Design review of a nanobody against a MerR family transcriptional regulator

Target sequence: MSDSRTYTIGEMAKEFEVTSRTLRLYEEEGLLIPERQGTRRIYSERNRVRLRLILRGKRLGWSLAEIKELFDLYDSSHGEEAQLELMLGKLEQRREMLEAQKRDIENALEDLERIVGNAQSALHQIKTG

Starting nanobody (VHH) sequence: QVQLQESGGGLEQAGDSLRLSCAASGLTVSRYSMGWFRQAPGKEREFVAYIRSGSGDTYYTNSVKGRFTISRDNAKNTVYLQMNSLKPEDTAVYYCARPAAFGYFKNAGDMEYWGQGTQVTVSS

Co-folded model of the target and the binder:
Amino acid sequence: MSDSRTYTIGEMAKEFEVTSRTLRLYEEEGLLIPERQGTRRIYSERNRVRLRLILRGKRLGWSLAEIKELFDLYDSSHGEEAQLELMLGKLEQRREMLEAQKRDIENALEDLERIVGNAQSALHQIKTG
Amino acid sequence: QVQLQESGGGLEQAGDSLRLSCAASGLTVSRYSMGWFRQAPGKEREFVAYIRSGSGDTYYTNSVKGRFTISRDNAKNTVYLQMNSLKPEDTAVYYCARPAAFGYFKNAGDMEYWGQGTQVTVSS
Repeated sequence: MSDSRTYTIGEMAKEFEVTSRTLRLYEEEGLLIPERQGTRRIYSERNRVRLRLILRGKRLGWSLAEIKELFDLYDSSHGEEAQLELMLGKLEQRREMLEAQKRDIENALEDLERIVGNAQSALHQIKTG
Repeated sequence: QVQLQESGGGLEQAGDSLRLSCAASGLTVSRYSMGWFRQAPGKEREFVAYIRSGSGDTYYTNSVKGRFTISRDNAKNTVYLQMNSLKPEDTAVYYCARPAAFGYFKNAGDMEYWGQGTQVTVSS
């Protein structure tokens, strides 16, 4: 694949199964900056790689603001180490949130089982009495 | 603007040694993990070697372990690939690369910057 290849907004949207509006939003948020020829957006191979990684960050559950923060830190004079430290902190926060949700679901299922049991007992008493 | 420029390629005989250089501008090589990939005719770019930012821990594809060594010179902002005991199957265009954020170091598709490549040819 040639490193000098460029892509239109339509080609990028089709390849990654996103909308052109999504790509414009990423530009507005400073995440994905194409070249411009008049009104046309021209995406480079580097832009294509960046989009793949933005979408990877979204699959990990990060907001666009969090993804931008990680890219900005990585591209800064602080480099990869600073980005990895921030990323590990964000992943730990995500794990803690998911664990709390799991506990809430477990509690809700316990409540449900208790309510079902009580309702079944009450219905049985009505039918026999 | 980030630029990576490989040099040092050439025609060698099996068993010879060769050192490739990757000079960087627009980034500080010690602050990023950096990798070498290679592409033989008709094949996809494949991972060869990787050096981690900071610590300098190194990783190699199995076919080059014990023969190739990746290193860097921070004062010259340059990454090297020392290739010893060359084999005809090492024939390829060699590229240095820096991964994108969240990039996996073995995945060529996760590399944000590439050099132009340097040809290494090993005759039997």

The target is a MerR family transcriptional regulator from unclassified Gammaproteobacteria, possibly a single domain of it. The site is largely helical. Target Leu53, Trp62, Ile67, Leu70, Phe71 and Met87 form a hydrophobic patch, bordered by a basic stretch (Arg46, Arg50, Arg52, Arg56) and by a segment carrying Tyr74, Asp75 and Glu80. The starting binder meets it mainly through CDR3, with help from CDR1 and CDR2.

Numbering is sequential along each chain and follows no antibody scheme. All structures and outcomes here are computed predictions, plausible but untested by experiment.

1. The substitutions are Ser53Glu in CDR2 and Tyr104Leu and Tyr113Ile in CDR3. Binder Ser53 hydrogen-bonds to target Glu80, Tyr104 rests against target Arg56, and Tyr113 both touches and hydrogen-bonds to target Arg46. In short, predicted binding is worse, so the starting design remains the best design so far. The new glutamate lies against target Glu80 and close to the negative charge of Glu81, while the two aliphatic side chains only graze their arginines. Repulsion and lost aromatic contact may both contribute.

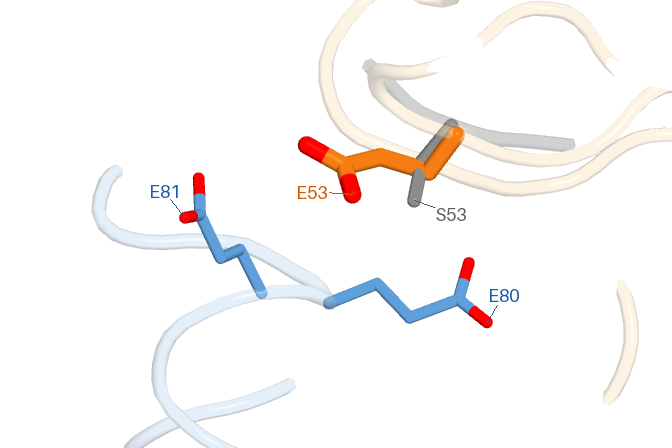
Ser53Glu beside target Glu80 and Glu81, with the old side chain in gray, the new one in orange and target residues in blue. Here and below, any dashes link polar atoms that lie close in one sampled model; the text follows the consensus of the predictions, so the two can differ.

2. Tyr32Leu in CDR1 comes with Arg98Ser in CDR3. Binder Tyr32 hydrogen-bonds to the target backbone at Tyr74 and Ser76 and lies against Tyr74 and Gly79. Binder Arg98 touches target Tyr74 and forms a salt bridge with Asp75. The pair would seem to leave predicted affinity lower, and is dropped. Leu32 contacts target Tyr74 and Glu80 but has no polar group to offer the backbone, and Ser98 hardly reaches Tyr74. The missing hydrogen bonds and salt bridge are the likely cost.

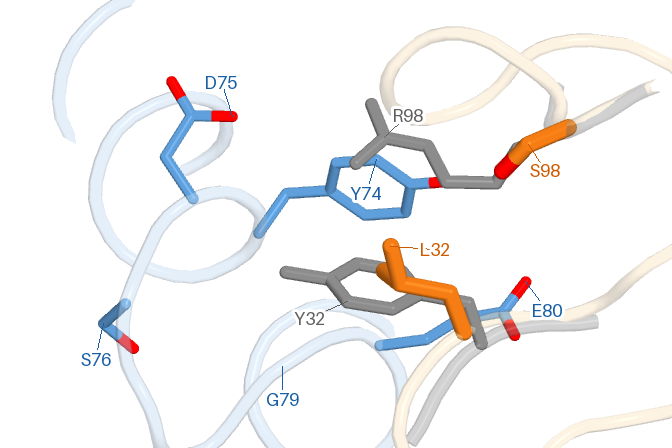
Tyr32Leu and Arg98Ser with target Tyr74, Asp75, Ser76, Gly79 and Glu80.

3. This trial combines Tyr32Ile, Met111Gly and Glu112Trp. Binder Tyr32 bonds to the target backbone, and in CDR3 Met111 brushes target Val49 while Glu112 pairs with target Arg46 and Arg50. The model marks this variant as binding far worse, and it is set aside. It cannot be placed reliably on the target, so its contacts are unknown. Trading a well-paired carboxylate for a bulky indole plausibly hurts, as may the loss of the tyrosine hydroxyl.

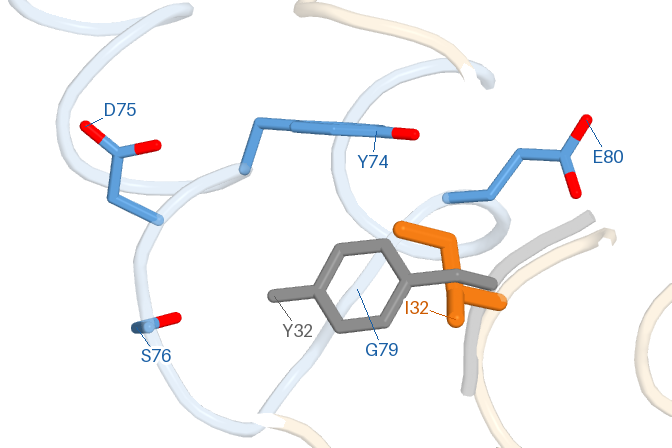
Tyr32Ile with target Tyr74, Asp75, Ser76, Gly79 and Glu80.

4. Ser33Asp in CDR1 is paired with Ala101Trp in CDR3. Binder Ser33 holds target Glu80 through both backbone and side-chain hydrogen bonds, and Ala101 sits against target Phe71 and Tyr74. Checked in silico, the pair looks like a large downgrade and is not kept. No dependable binding geometry emerges. Aspartate would put a negative charge beside Glu80, and tryptophan may not fit where a methyl group did; either could be enough.

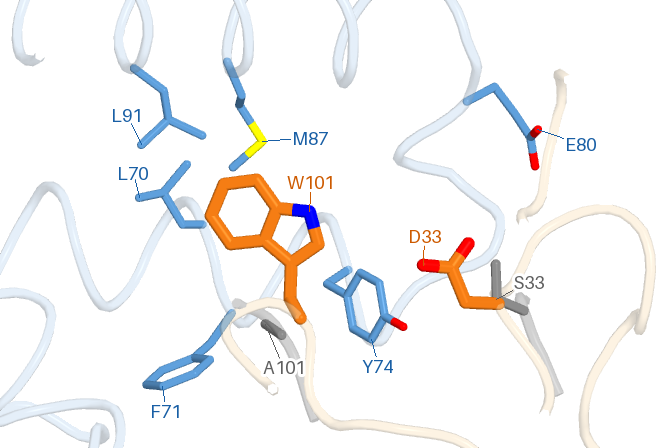
Ala101Trp and Ser33Asp with target Leu70, Phe71, Tyr74, Glu80 and Met87.

5. Gly103Asp, Tyr104Ser and Gly109Ala all fall in CDR3. Binder Gly103 skims target Leu53 and Arg56, Tyr104 leans on that arginine, and the backbone of Gly109 hydrogen-bonds to target Arg52. The short version is worse predicted binding, so the starting design stands. Asp103 finds no steady partner, Ser104 hydrogen-bonds to target Arg56, and Ala109 keeps the backbone bond. Elsewhere, binder Arg98 loses its salt bridge to target Asp75 and approaches the like charge of Arg50, while binder Ala101 and Phe102 lose contact with target Phe71 and Leu53, respectively. This suggests that the loop as a whole seats less well.

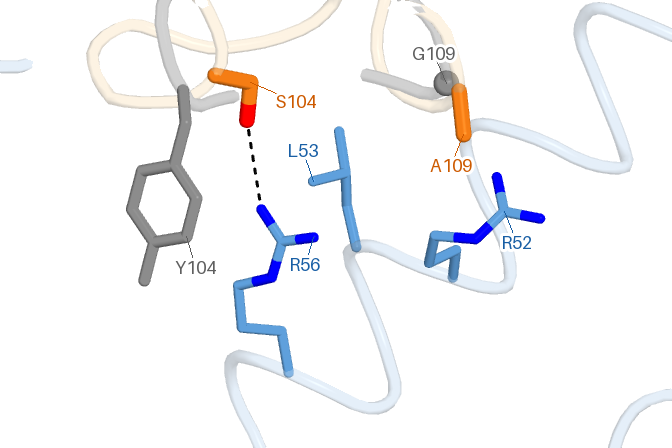
Gly109Ala and Tyr104Ser with target Arg52, Leu53 and Arg56.

6. The substitutions are Tyr50Lys in CDR2 and Phe102Asn in CDR3. Binder Tyr50 has only a glancing contact with target Glu80. Phe102 nestles among target Leu53, Trp62, Ile67, Leu70, Phe71 and Met87, and its backbone hydrogen-bonds to Arg56. Modelled affinity appears to fall a long way, and neither substitution is retained. The complex is too uncertain to read, but a small polar amide is probably a poor replacement for a ring in such hydrophobic surroundings. A cost from the lysine cannot be excluded.

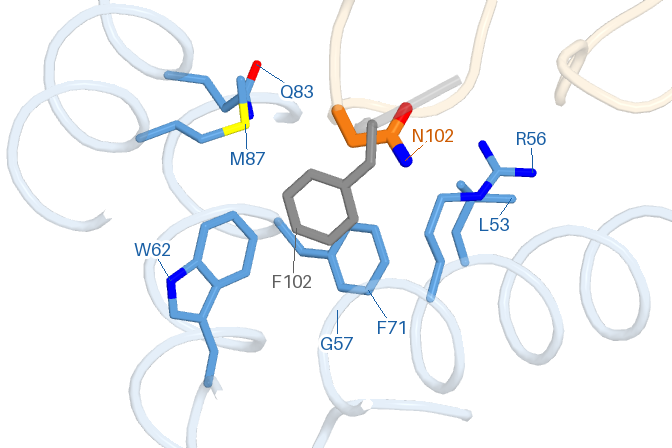
Phe102Asn, overlaid on the earlier design's pose, with target Leu53, Arg56, Trp62, Phe71 and Met87.

7. Tyr32Arg, Phe102Tyr and Tyr104Trp replace binder aromatics that respectively meet the target's backbone around Tyr74, its hydrophobic patch and its Arg56. The variant is predicted to bind about the same, and the starting design stays. Arg32 preserves the hydrogen bonds to the backbone of target Tyr74 and Ser76. Tyr102 remains in the patch and adds a hydrogen bond to the backbone of target Leu53, whereas Trp104 only brushes Arg56. Keeping a donor at 32 and a ring at 102 may explain the tolerance, although gains and losses could also cancel.

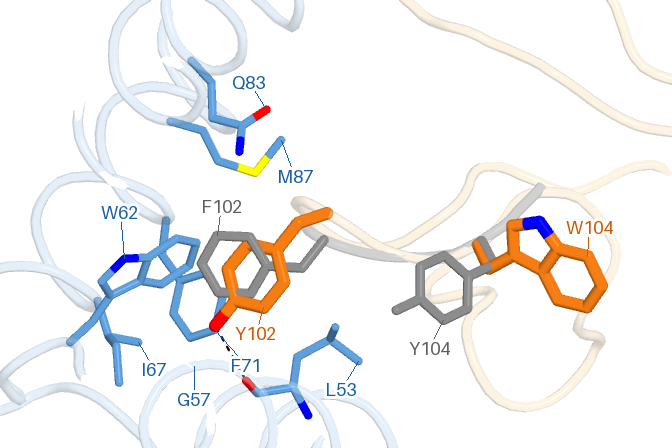
Phe102Tyr and Tyr104Trp with target Leu53, Gly57, Trp62, Ile67, Phe71 and Met87.

8. This trial makes Ser33Gln, Gly103Glu and Met111Leu. Binder Ser33 hydrogen-bonds to target Glu80, Gly103 lightly touches target Leu53 and Arg56, and Met111 grazes target Val49. In silico the set looks like a severe downgrade and is discarded. The model settles on no trustworthy arrangement. Glutamine may be too long to reproduce serine's close grip on Glu80, and a side chain at 103 may disturb the loop next to binder Phe102.

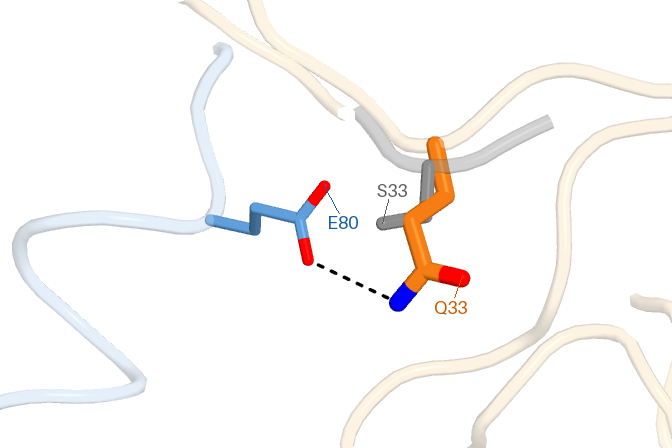
Ser33Gln with target Glu80.

9. Ser33His, Tyr50Leu and Arg98Tyr alter one position in each CDR. Binder Ser33 bonds to target Glu80, which Tyr50 just reaches, and Arg98 engages target Tyr74 and Asp75. In brief, expected binding is far worse, and the set is rejected. With no reliable placement, the cause can only be inferred: histidine may crowd Glu80, and tyrosine cannot supply the positive charge that pairs with Asp75.

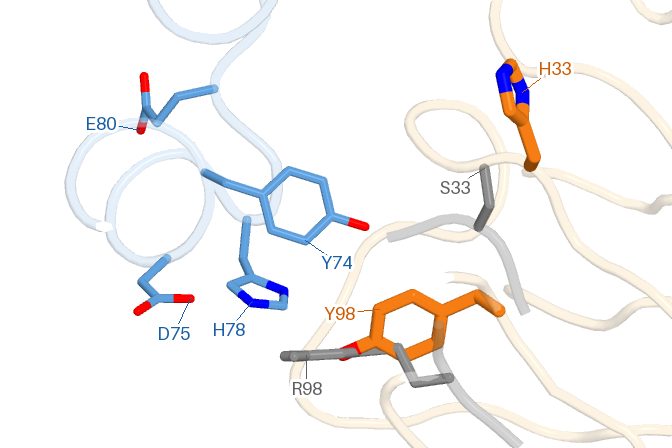
Arg98Tyr and Ser33His with target Tyr74, Asp75, His78 and Glu80.

10. Asp110Trp and Glu112Arg change two acidic residues in CDR3. Binder Asp110 forms a salt bridge with target Arg56, and Glu112 does so with target Arg46 and Arg50. It would seem that the pair leaves computed affinity far lower, so it goes no further. The binder's position becomes uncertain. Removing both negative charges and adding a positive one opposite a row of arginines probably turns attraction into repulsion.

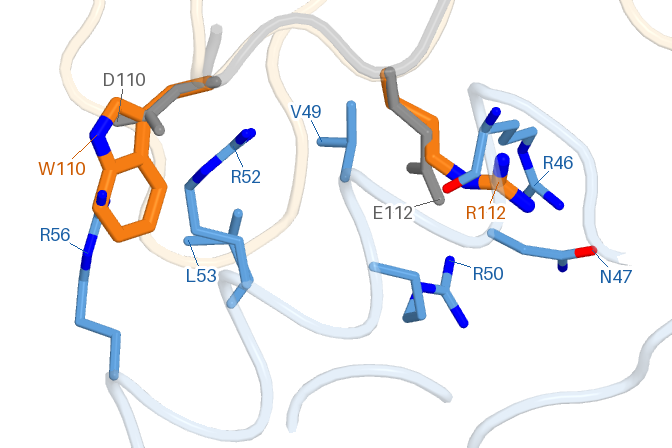
Asp110Trp and Glu112Arg, overlaid on the earlier design's pose, with target Arg46, Arg50, Arg52, Leu53 and Arg56.

11. The substitutions are Tyr32Arg, Ala101Tyr and Tyr113Asp. Binder Tyr32 bonds to the target backbone, Ala101 abuts target Phe71 and Tyr74, and Tyr113 engages target Arg46. The prediction for this binder is much weaker binding, and the starting design is retained. No credible complex is available to inspect. Because Arg32 is tolerated in trial 7, albeit in different company, suspicion falls on the added bulk at 101 or the lost ring at 113.

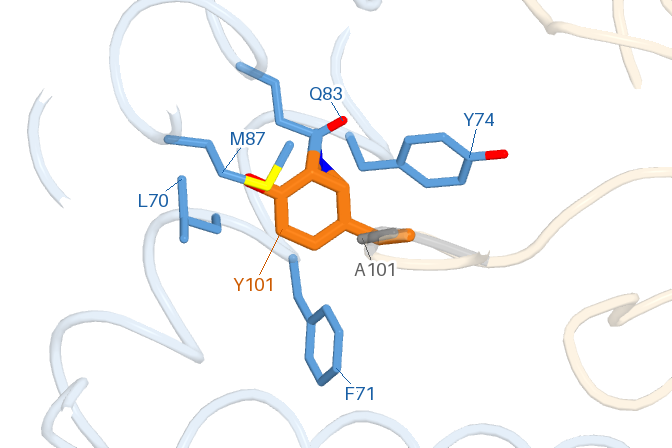
Ala101Tyr with target Leu70, Phe71, Tyr74, Gln83 and Met87.

12. Ser33His is combined with Pro99Ile and Asp110Gln. Binder Ser33 holds target Glu80, the backbone of Pro99 in CDR3 hydrogen-bonds to target Tyr74, and Asp110 pairs with target Arg56. Checked computationally, this looks like a large step down and is not adopted. The model cannot say where the variant sits. Crowding at 33, loss of proline's restraint on the loop and loss of the charge at 110 are all plausible causes.

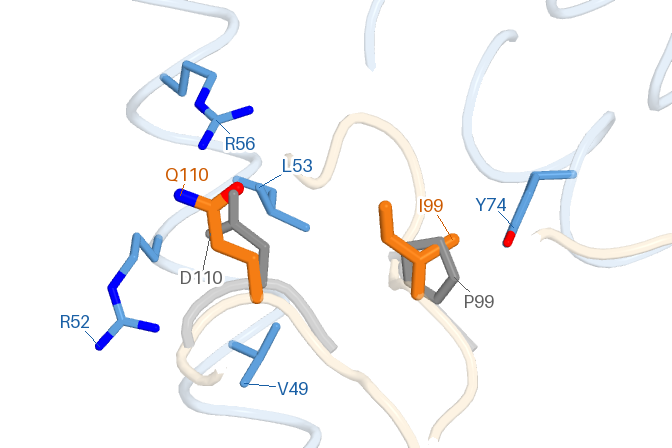
Asp110Gln and Pro99Ile with target Val49, Arg52, Leu53, Arg56 and Tyr74.

13. Arg98Tyr and Asp110Asn replace the binder's partners for target Asp75 and Arg56, respectively. Put briefly, predicted binding is far worse, and both are dropped. The bound arrangement is again unresolved. Asparagine is nearly the size of aspartate, so any harm at 110 probably comes from the missing charge, but the tyrosine at 98 could also account for the result.

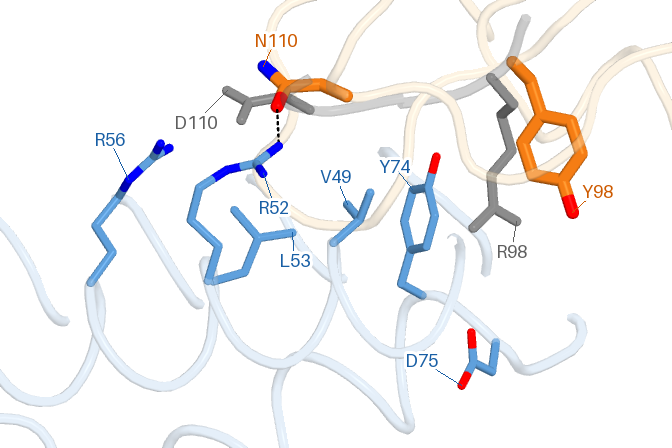
Asp110Asn and Arg98Tyr with target Arg52, Leu53, Arg56, Tyr74 and Asp75.

14. This trial pairs Ala101Val with Tyr113Arg. Binder Ala101 lies against target Phe71 and Tyr74, and Tyr113 against target Arg46. Predicted affinity appears much lower, leaving the starting design as the best design so far. No contacts can be assigned with confidence. Even valine may be too large at 101, which would agree with trials 4 and 11, and arginine at 113 would face a like charge on Arg46.

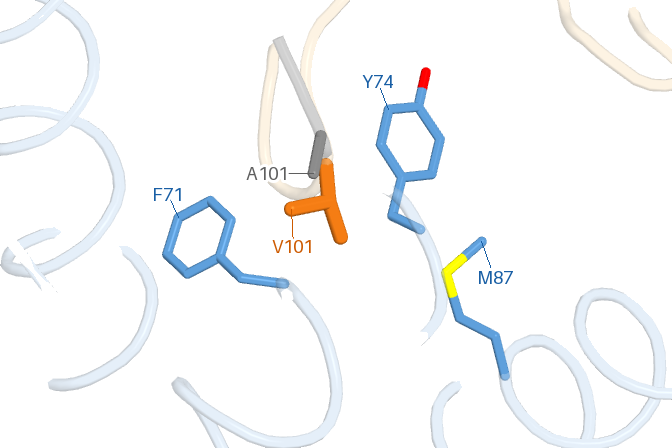
Ala101Val with target Phe71, Tyr74 and Met87.

15. The substitutions are Ser53Gly, Ala100Gly and Tyr104Phe. Binder Ser53 hydrogen-bonds to target Glu80, Ala100 in CDR3 touches target Leu53, and Tyr104 rests on target Arg56. The model marks this variant as binding better, and it becomes the best design so far, with all three carried forward. Phe104 keeps the contact with Arg56, suggesting that the ring suffices without its hydroxyl. Gly53 only grazes target Glu80, Gly100 skims target Leu53 and Tyr74, and binder Glu112 loses its salt bridge to target Arg46. These contacts do not explain the gain, though the glycines might let the loops settle more easily.

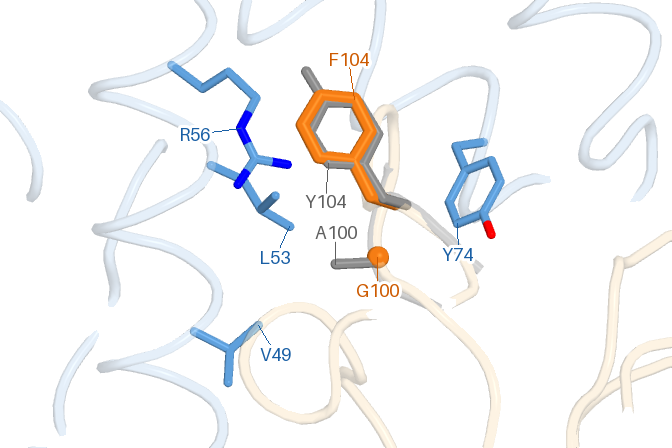
Ala100Gly and Tyr104Phe with target Val49, Leu53, Arg56 and Tyr74.

16. Asn107Asp and Met111Tyr are made in CDR3 of that new design. Binder Asn107 has no lasting contact with the target, and Met111 brushes target Val49. Checked in silico, the pair looks like an upgrade, and both are kept. Asp107 still has no steady partner, and Tyr111 touches Val49 just as lightly. The new contacts appear elsewhere: binder Ala101 with target Gln83, binder Asp110 with target Leu53, and binder framework Gln116 with target Met1. An indirect shift in how the binder seats is plausible, but neither substitution can be credited alone.

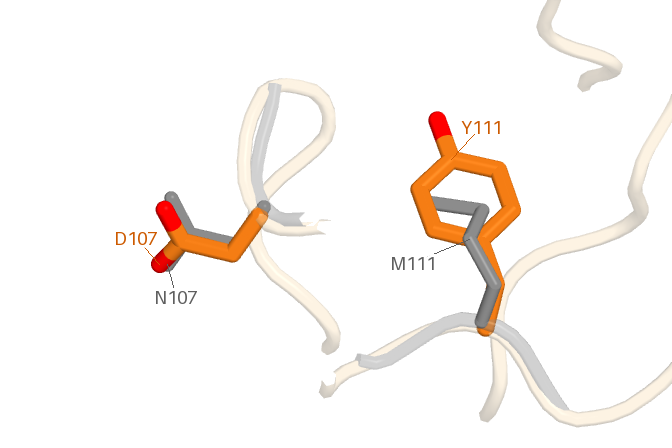
Met111Tyr and Asn107Asp, with no target residue close enough to be drawn.

The best design overall carries Ser53Gly, Ala100Gly, Tyr104Phe, Asn107Asp and Met111Tyr. It is predicted to bind far better than the starting design, and its interface is modelled with confidence.

Final sequence: QVQLQESGGGLEQAGDSLRLSCAASGLTVSRYSMGWFRQAPGKEREFVAYIRGGSGDTYYTNSVKGRFTISRDNAKNTVYLQMNSLKPEDTAVYYCARPGAFGFFKDAGDYEYWGQGTQVTVSS

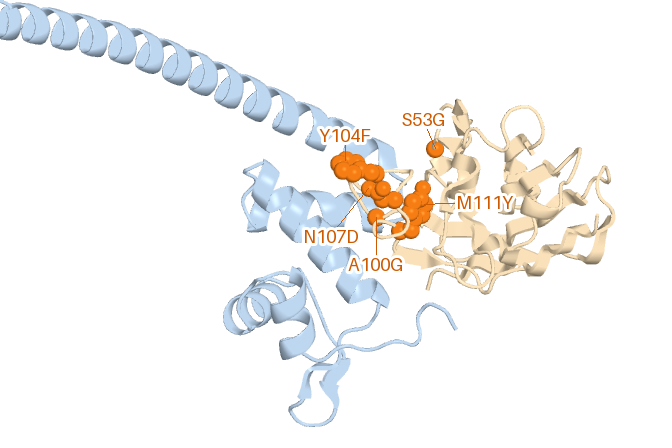
The whole final complex, with the target in pale blue, the binder in pale orange and the side chains that differ from the start as orange spheres.

Since every trial changes several positions, what this target wants must be inferred from combinations. The predictions favor an aromatic ring at binder position 102, phenylalanine or possibly tyrosine, in the patch around target Leu53, Trp62, Leu70, Phe71 and Met87. They favor small neighbors for it: alanine at 101, glycine at 103, and glycine or alanine at 100. Binder Pro99 supplies a backbone bond to target Tyr74, and phenylalanine or tyrosine at 104 suits target Arg56.

Toward the target's acidic segment, the predictions favor serine at binder position 33 to hold Glu80, a hydrogen-bond donor such as tyrosine or arginine at 32, and a small uncharged residue at 53. They also favor keeping binder Arg98, which lies against target Tyr74 in the final design, though without its original salt bridge. Toward the basic stretch, they favor acids: binder Asp110 pairs with target Arg52 and Arg56, and binder Glu112 with target Arg50, while binder Tyr113 covers target Arg46.

The predictions argue against enlarging binder positions 33 or 101, putting a small polar residue at 102, placing acids opposite target Glu80 and Glu81, and removing the negative charge at binder positions 110 or 112. The predicted gains come from conservative or peripheral substitutions that leave the main contact residues in place.